Scientist: The target is signal peptidase I from Lachnotalea glycerini.

Target sequence: MQDGRFDLDSSSAKDFMSFLFEKKKINKIKIIGKSMEPTIMKGEVVRFENDISNLKVGDIVLFFNKDHLTTHRICEIILNYNTKYYITRGDSENSGVEKIKEEIILGKVLL

Starting minibinder: GINIKVYVIEDRIEVIIILDDYRFTFTLPFPSPEDGDGPVEVDPEELKEGIKDLLREIAKEAEKRLEKEKREDFAEFFKEVFKEKIKEFKEEQ

Structure prediction before any mutation:
């Protein structure tokens, strides 16, 4: 028996999971972190949509942050050499900041 | 044959695919229960079966190509087929 192991890059994993969610019509998630408090409280169920064609500063996005999903707010959009980056942060005071590309964004949260 | 095992572990999904004499493992991201967010209204068993179904399609394509191509690095070969099939799925949308 030949054995193999490989690590998927975040984009490939996102594409697989995005297609699965769409095929299974998954459009709600339960927020289990505190980073979006008080806007979204721990335990709240929120809806999201897969259409991310018109993201703006202030939108809340669901994205793959390495090994897990994260729900944070877009604070800034940067265009650098024709590559668009999104700066995201949770609404709580202790939330970290991320710099992400569209390719790992699964959807936009609808409040 | 093709045998696929999917395990949902705290913050990830572990996948084992057995294709004839080959065995592949990798992970898929899954929401962390501590600081992550996860799907709601999805039966965990339905999620596992959906993952198995999609992976079975990919494994079938890999099996066909093995009959036509000699590959010494099978893990990279499966990864290539995986990426190609995901791209095809997106184009069918």
């Amino acid at each position: 028996m030949q054995d193999g192991r490989f690590d998927l890059d975040s984009s490939s994993a996102k594409d697989f999971m995005s297609f699965l969610f769409e095929k299974k019509k998954i459009n709600k998630i339960k927020i289990i972190g505190k980073s979006m408090e008080p806007t979204i409280m721990k335990g709240e169920v929120v809806r999201f949509e897969n259409d991310i064609s018109n993201l703006k500063v202030g939108d809340i996005v669901l994205f793959f942050n390495k090994d897990h999903l994260t729900t944070h707010r877009i604070c800034e959009i940067i265009l650098n050499y024709n590559t668009k980056y999104y700066i995201t942060r949770g609404d709580s005071e202790n939330s970290g900041v991320e710099k992400i590309k569209e390719e790992i964004i699964l959807g936009k949260v609808l409040l | 044959g093709i045998n696929i095992k999917v395990y949902v572990i705290e913050d990830r999904i572990e996948v084992i695919i057995i294709l004839d004499d080959y065995r592949f493992t990798f992970t898929l991201p899954f929401p962390s229960p501590e600081d992550g967010d996860g799907p709601v209204e999805v039966d965990p068993e339905e999620l596992k079966e959906g993952i198995k179904d999609l992976l079975r399609e990919i494994a079938k394509e890999a099996e066909k190509r093995l009959e036509k191509e000699k590959r010494e690095d099978f893990a990279e070969f499966f990864k290539e087929v995986f990426k190609e099939k995901i791209k095809e799925f997106k184009e069918e949308q």

Colleague: All structures and outcomes here are model predictions, not measurements.

Scientist: What happens with p.Phe24Arg in binder strand 3 and p.Ala75Thr in helix 2? Phe24 grazes target Gly4, and Ala75 rests against it.

Colleague: The candidate is predicted to bind far worse, with no reliable pose. Charge may suit this spot poorly, but either change could be responsible.

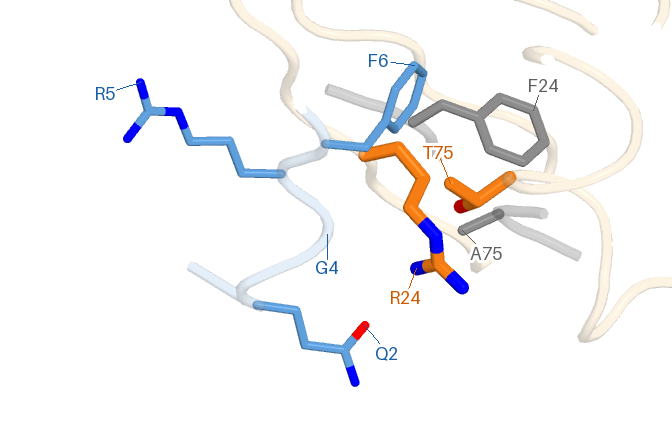
Changes p.Phe24Arg and p.Ala75Thr near target Gly4 and Phe6, with old side chains gray, new ones orange and target residues blue. Dashes in these pictures mark polar contacts in a single prediction; the text goes by what most predictions agree on, which may be fewer bonds.

Scientist: And p.Asp37Thr with p.Leu54Phe? Loop residue Asp37 hydrogen-bonds to target Ile32, Leu69 and Thr71; Leu54, in helix 1, contacts target Phe16 and Phe19.

Colleague: It ranks lower than the start and cannot be placed confidently. Lost hydrogen bonds or crowded rings are possible causes.

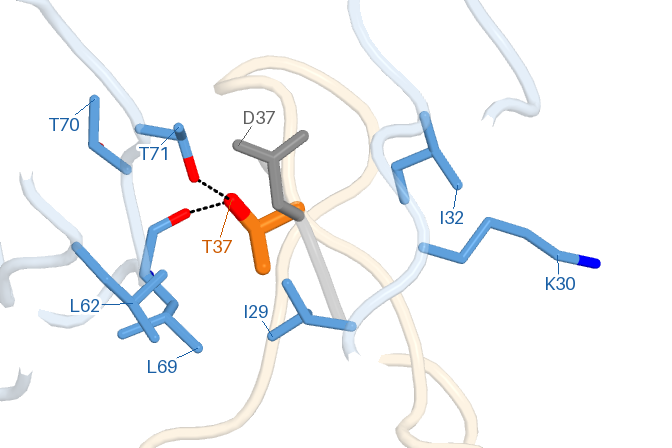
Change p.Asp37Thr near target Ile32, Leu69 and Thr71.

Scientist: What about p.Phe24Ile alone, replacing the ring that grazes target Gly4?

Colleague: That is predicted to boost binding greatly, and it becomes the incumbent. Ile24 nestles against target Gly4 and Phe6. A branched, strand-favoring hydrophobic residue probably fits better than phenylalanine or arginine.

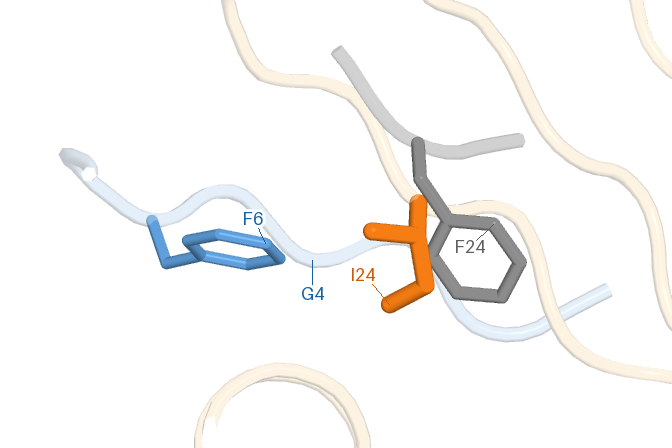
Change p.Phe24Ile beside target Gly4 and Phe6.

Scientist: Take p.Pro31Ala, p.Pro39Val, p.Leu47Ile and p.Gln93Asn. The loop prolines touch target Phe64 and Leu69, and Phe21 and Ile29, respectively. Helical Leu47 meets target Leu20, and terminal Gln93 meets target Phe19 and Glu22.

Colleague: The predicted effect is negative. Val39 gains backbone hydrogen bonds to target Ile32 and Gly33, and Ile47 adds target Met17. Ala31 and Asn93 hardly reach the target, which may outweigh those gains.

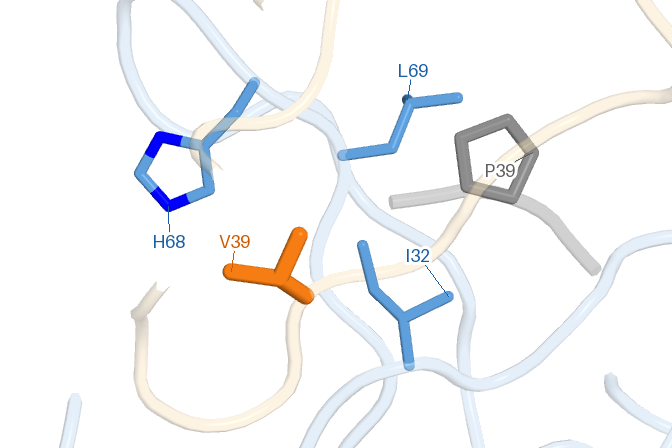
Change p.Pro39Val near target Ile32 and Leu69, with the old binder overlaid on the new pose.

Scientist: How about p.Ile51Phe and p.Gln93Lys? Ile51, in helix 1, lies against target Phe16 and Leu20, and Gln93 against target Phe19 and Glu22.

Colleague: They are predicted to impair binding severely, leaving no dependable pose. The ring may be too bulky between the helices.

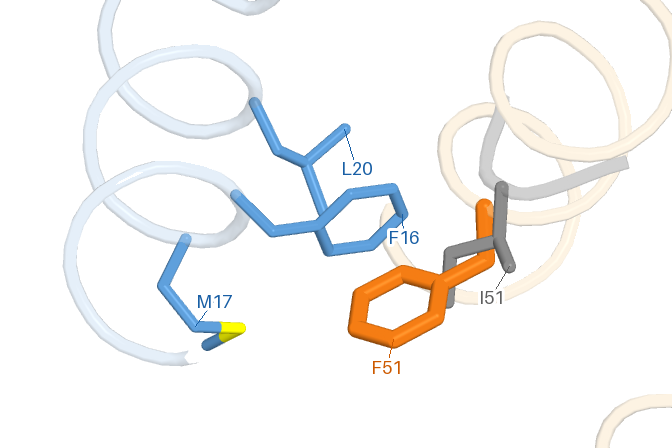
Change p.Ile51Phe near target Phe16, Met17 and Leu20.

Scientist: And p.Asp11Ala with p.Phe78Ile? Loop residue Asp11 hydrogen-bonds to target His68; Phe78, in helix 2, touches target Phe6.

Colleague: This ranks far lower, and its placement is uncertain. Removing either the hydrogen bond or the aromatic pairing could explain that.

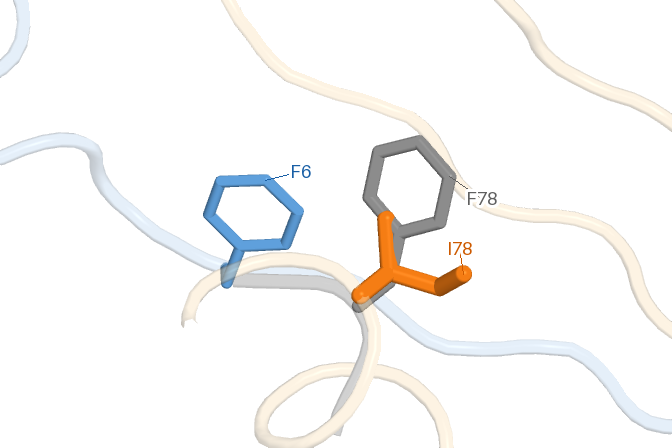
Change p.Phe78Ile beside target Phe6, with the variant overlaid on the earlier pose.

Scientist: What of p.Pro29Phe and p.Phe82Ile? Pro29, in strand 3, contacts target Ala13, Phe64 and Asp67; Phe82, in helix 2, contacts target Leu8 and Phe16.

Colleague: The pair is predicted to bind much worse, with no trustworthy pose. Perhaps one overfills its site while the other leaves a gap.

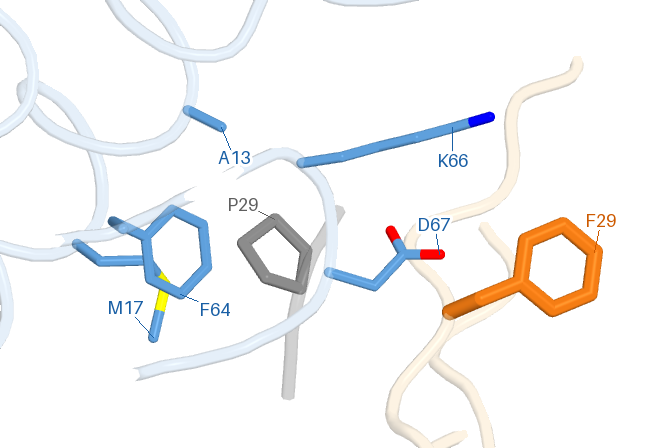
Change p.Pro29Phe near target Ala13, Phe64 and Asp67, with the variant overlaid on the earlier pose.

Scientist: Consider p.Asp21Asn, p.Phe26Leu, p.Pro39Gly and p.Ile86Leu. Loop residue Asp21 pairs backbones with target Gln2, and strand residue Phe26 touches target Phe6. Pro39 meets target Phe21 and Ile29; helical Ile86 meets target Asp15 and Phe16.

Colleague: Together they are predicted to improve binding greatly, and all join the incumbent. Asn21 and Leu26 keep those contacts, Leu86 adds target Phe19, and Gly39 forms backbone hydrogen bonds with target Ile32 and Gly33. The pose shifts: binder Ile24 loses its packing, Arg23 forms a salt bridge with target Asp3, and Thr27 bonds to target Phe6 and Asp7. Unlike proline, glycine can donate a backbone hydrogen bond, but valine makes the same bonds in a losing candidate, so no single change earns the credit.

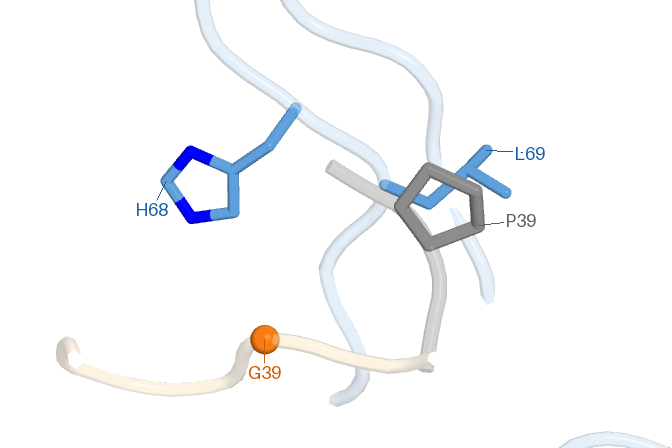
Change p.Pro39Gly near target His68 and Leu69, with the old binder overlaid on the new pose.

Scientist: What about p.Pro31Val, p.Asp53Tyr, p.Lys79Leu and p.Phe89Ile? Pro31 now touches target Asp67 and His68. On the helices, Asp53 meets target Lys24, Lys79 bonds to target Arg5's backbone, and Phe89 covers target Ser18, Phe19 and Glu22.

Colleague: They are predicted to diminish binding. Val31 pairs backbones with target Asp67 and Tyr53 keeps its partner, but Leu79 loses the hydrogen bond and Ile89 retains only target Phe19. That reduced coverage may matter.

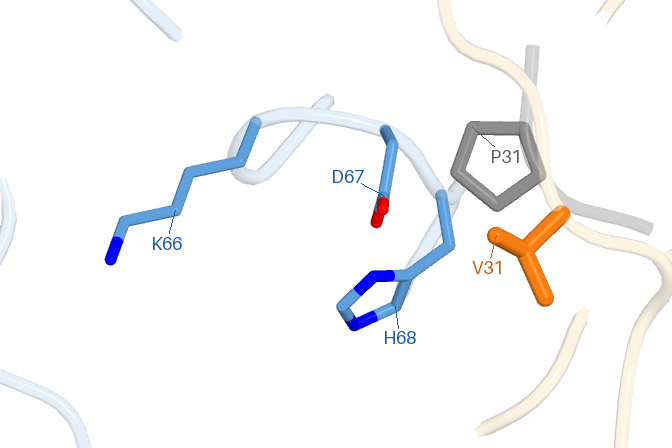
Change p.Pro31Val near target Asp67 and His68.

Scientist: And p.Asn21Ser with p.Pro29Ala? Asn21 pairs backbones with target Gln2, while Pro29 sits against target Asp9 and Ala13.

Colleague: The predicted effect is strongly negative. Ser21 keeps the bond, but Ala29 meets target Asp67 instead, and strand 3 loses bonds to target Asp3, Asp7 and Leu8. Proline's rigidity may keep that strand aligned.

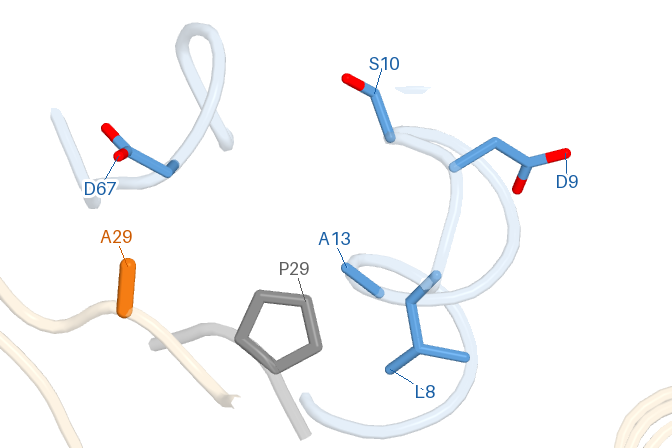
Change p.Pro29Ala near target Asp9, Ala13 and Asp67.

Scientist: Take p.Glu34Lys, p.Asp37Thr, p.Val40Ala and p.Leu54Phe. In the loop, Glu34 skims target Ile32, Asp37 bonds to target Ser95 and Gly96, and Val40 contacts target Ile29, Ile31 and Leu69. Leu54 meets target Phe16, Phe19 and Leu20.

Colleague: The candidate ranks far lower. Lys34 and Thr37 make little contact, Phe54 loses target Leu20, and Ala40 keeps only backbone pairing with target Leu69. Alanine probably underfills that hydrophobic patch.

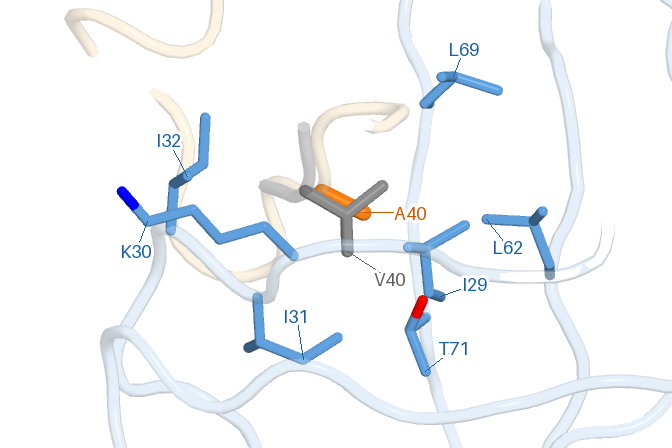
Change p.Val40Ala near target Ile29, Ile31 and Leu69.

Scientist: How do p.Pro31Lys and p.Ala75Ile fare? Pro31 touches target Asp67 and His68; Ala75 now only brushes target Gly4.

Colleague: The pair is predicted to bind better and joins the incumbent. Lys31 pairs backbones with target Asp67, and Ile75 reaches target Gln2, Asp3 and Gly4. Isoleucine may fill spare room, though neither change is tested alone.

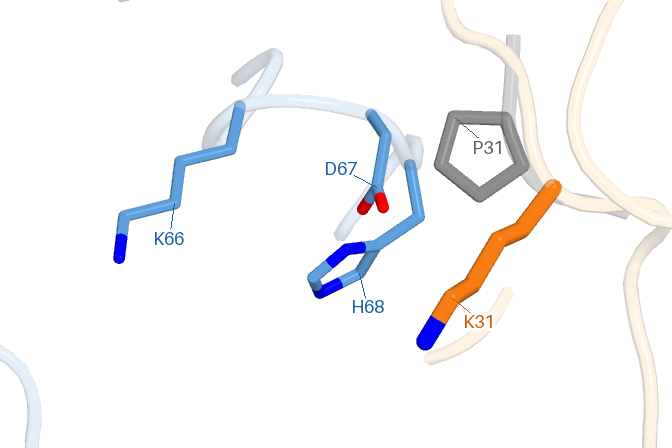
Change p.Pro31Lys near target Asp67 and His68.

Scientist: What about p.Thr27Val, p.Val40Ile, p.Glu41Phe and p.Ile51Val? Strand residue Thr27 hydrogen-bonds to target Asp7, Val40 occupies its hydrophobic patch, neighboring Glu41 touches target Ile32, and Ile51 meets target Phe16 and Leu20.

Colleague: They are predicted to diminish binding sharply. Ile40 trades target Ile31 for Leu62, and Phe41 leans on target Lys30. Val27 lacks the bonding hydroxyl and Val51 no longer reaches target Leu20, both plausible costs.

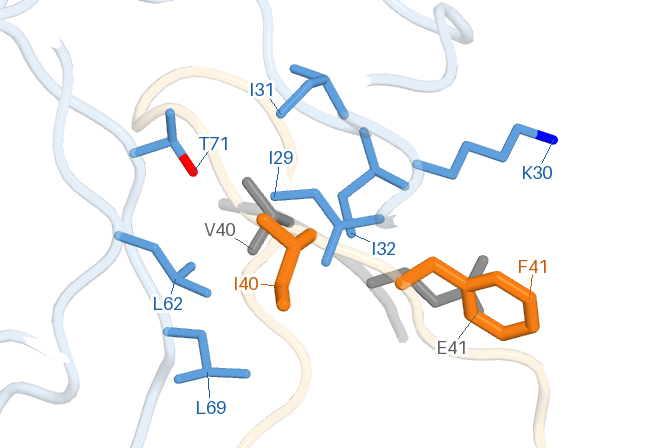
Changes p.Val40Ile and p.Glu41Phe near target Lys30, Ile31 and Leu62.

Scientist: And p.Lys79Ile alone? Lys79 bonds to target Arg5's backbone and lies against target Phe6.

Colleague: Predicted binding is essentially unchanged, so the incumbent stays. Ile79 keeps the packing without the hydrogen bond, suggesting that bond is dispensable.

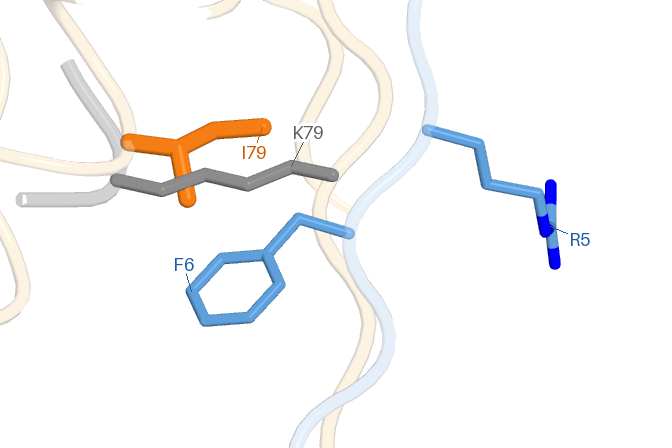
Change p.Lys79Ile beside target Arg5 and Phe6.

Scientist: What of p.Pro29Ile with p.Asp35Tyr? Pro29 contacts target Asp9, Ala13 and Asp67; loop residue Asp35 skims target Ile32.

Colleague: This is predicted to bind far worse. Ile29 makes only glancing contacts, Tyr35 has no stable partner, and the salt bridge to target Asp3 disappears. Again, proline's shape may matter.

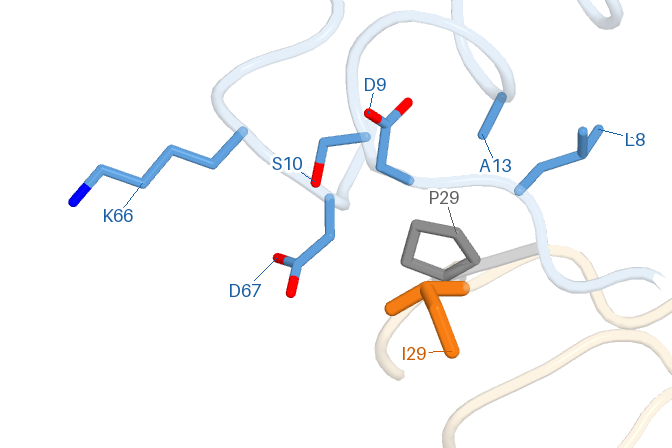
Change p.Pro29Ile near target Asp9, Ala13 and Asp67.

Scientist: Consider p.Arg23Glu, p.Glu34Val, p.Asp37Glu and p.Glu41Asp. Strand residue Arg23 forms that salt bridge, Glu34 skims target Ile32, Asp37 bonds to target Ser35 and Gly96, and Glu41 pairs backbones with target Lys30.

Colleague: The candidate ranks much lower. Glu23 faces the like charge of target Asp3, Val34 and Glu37 lack lasting contacts, and Asp41 pairs with target Ile32 and Leu69 instead. Repulsion and a displaced loop probably contribute.

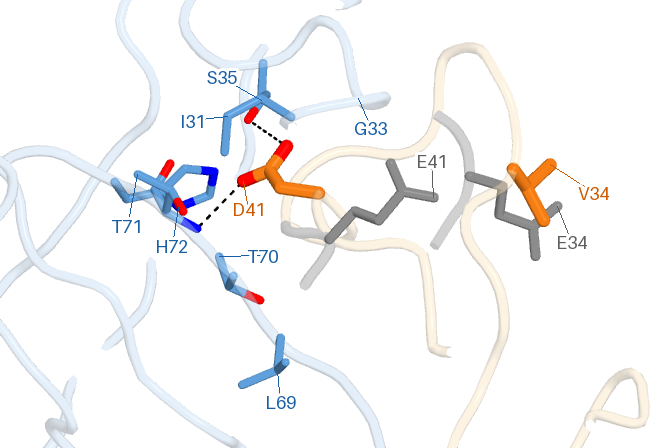
Changes p.Glu41Asp and p.Glu34Val near target Ile31, Leu69 and Thr71, with the old binder overlaid on the new pose.

Scientist: Which design is best overall?

Colleague: The incumbent carrying p.Asp21Asn, p.Phe24Ile, p.Phe26Leu, p.Pro31Lys, p.Pro39Gly, p.Ala75Ile and p.Ile86Leu. It ranks far higher than the start, with a confident predicted interface.

Final sequence: GINIKVYVIEDRIEVIIILDNYRITLTLPFKSPEDGDGGVEVDPEELKEGIKDLLREIAKEAEKRLEKEKREDFIEFFKEVFKEKLKEFKEEQ

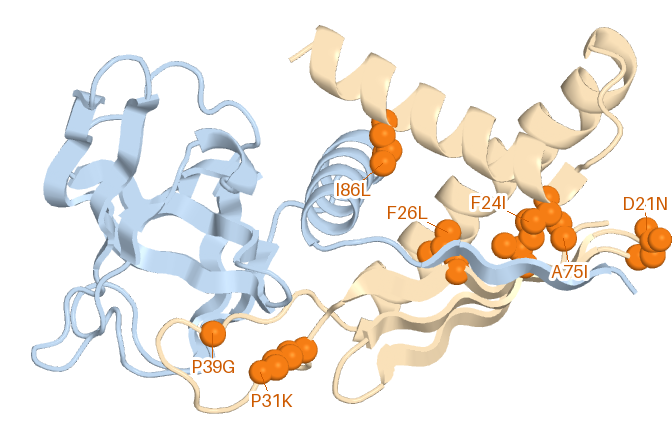
The final complex, with the target pale blue, the binder pale orange and changed side chains as orange spheres.

Scientist: So what does this target want?

Colleague: The predictions favor a binder strand paired with target Gln2 through Leu8, with positive Arg23 facing target Asp3, a hydroxyl at 27 and proline at 29. They favor hydrophobic helix faces: binder Ile75 over target Gly4, Phe78 and Phe82 around target Phe6, and Ile51, Leu54, Leu86 and Phe89 along target Phe16, Phe19 and Leu20. In the binder loop, they favor backbone hydrogen bonding at 31 and 39, aspartate at 37 and valine at 40.

They argue against negative charge at binder position 23, replacing Pro29, rings at 51 or 54, and shrinking the phenylalanines of helix 2. Most of these changes come in groups, so the individual preferences remain inferences.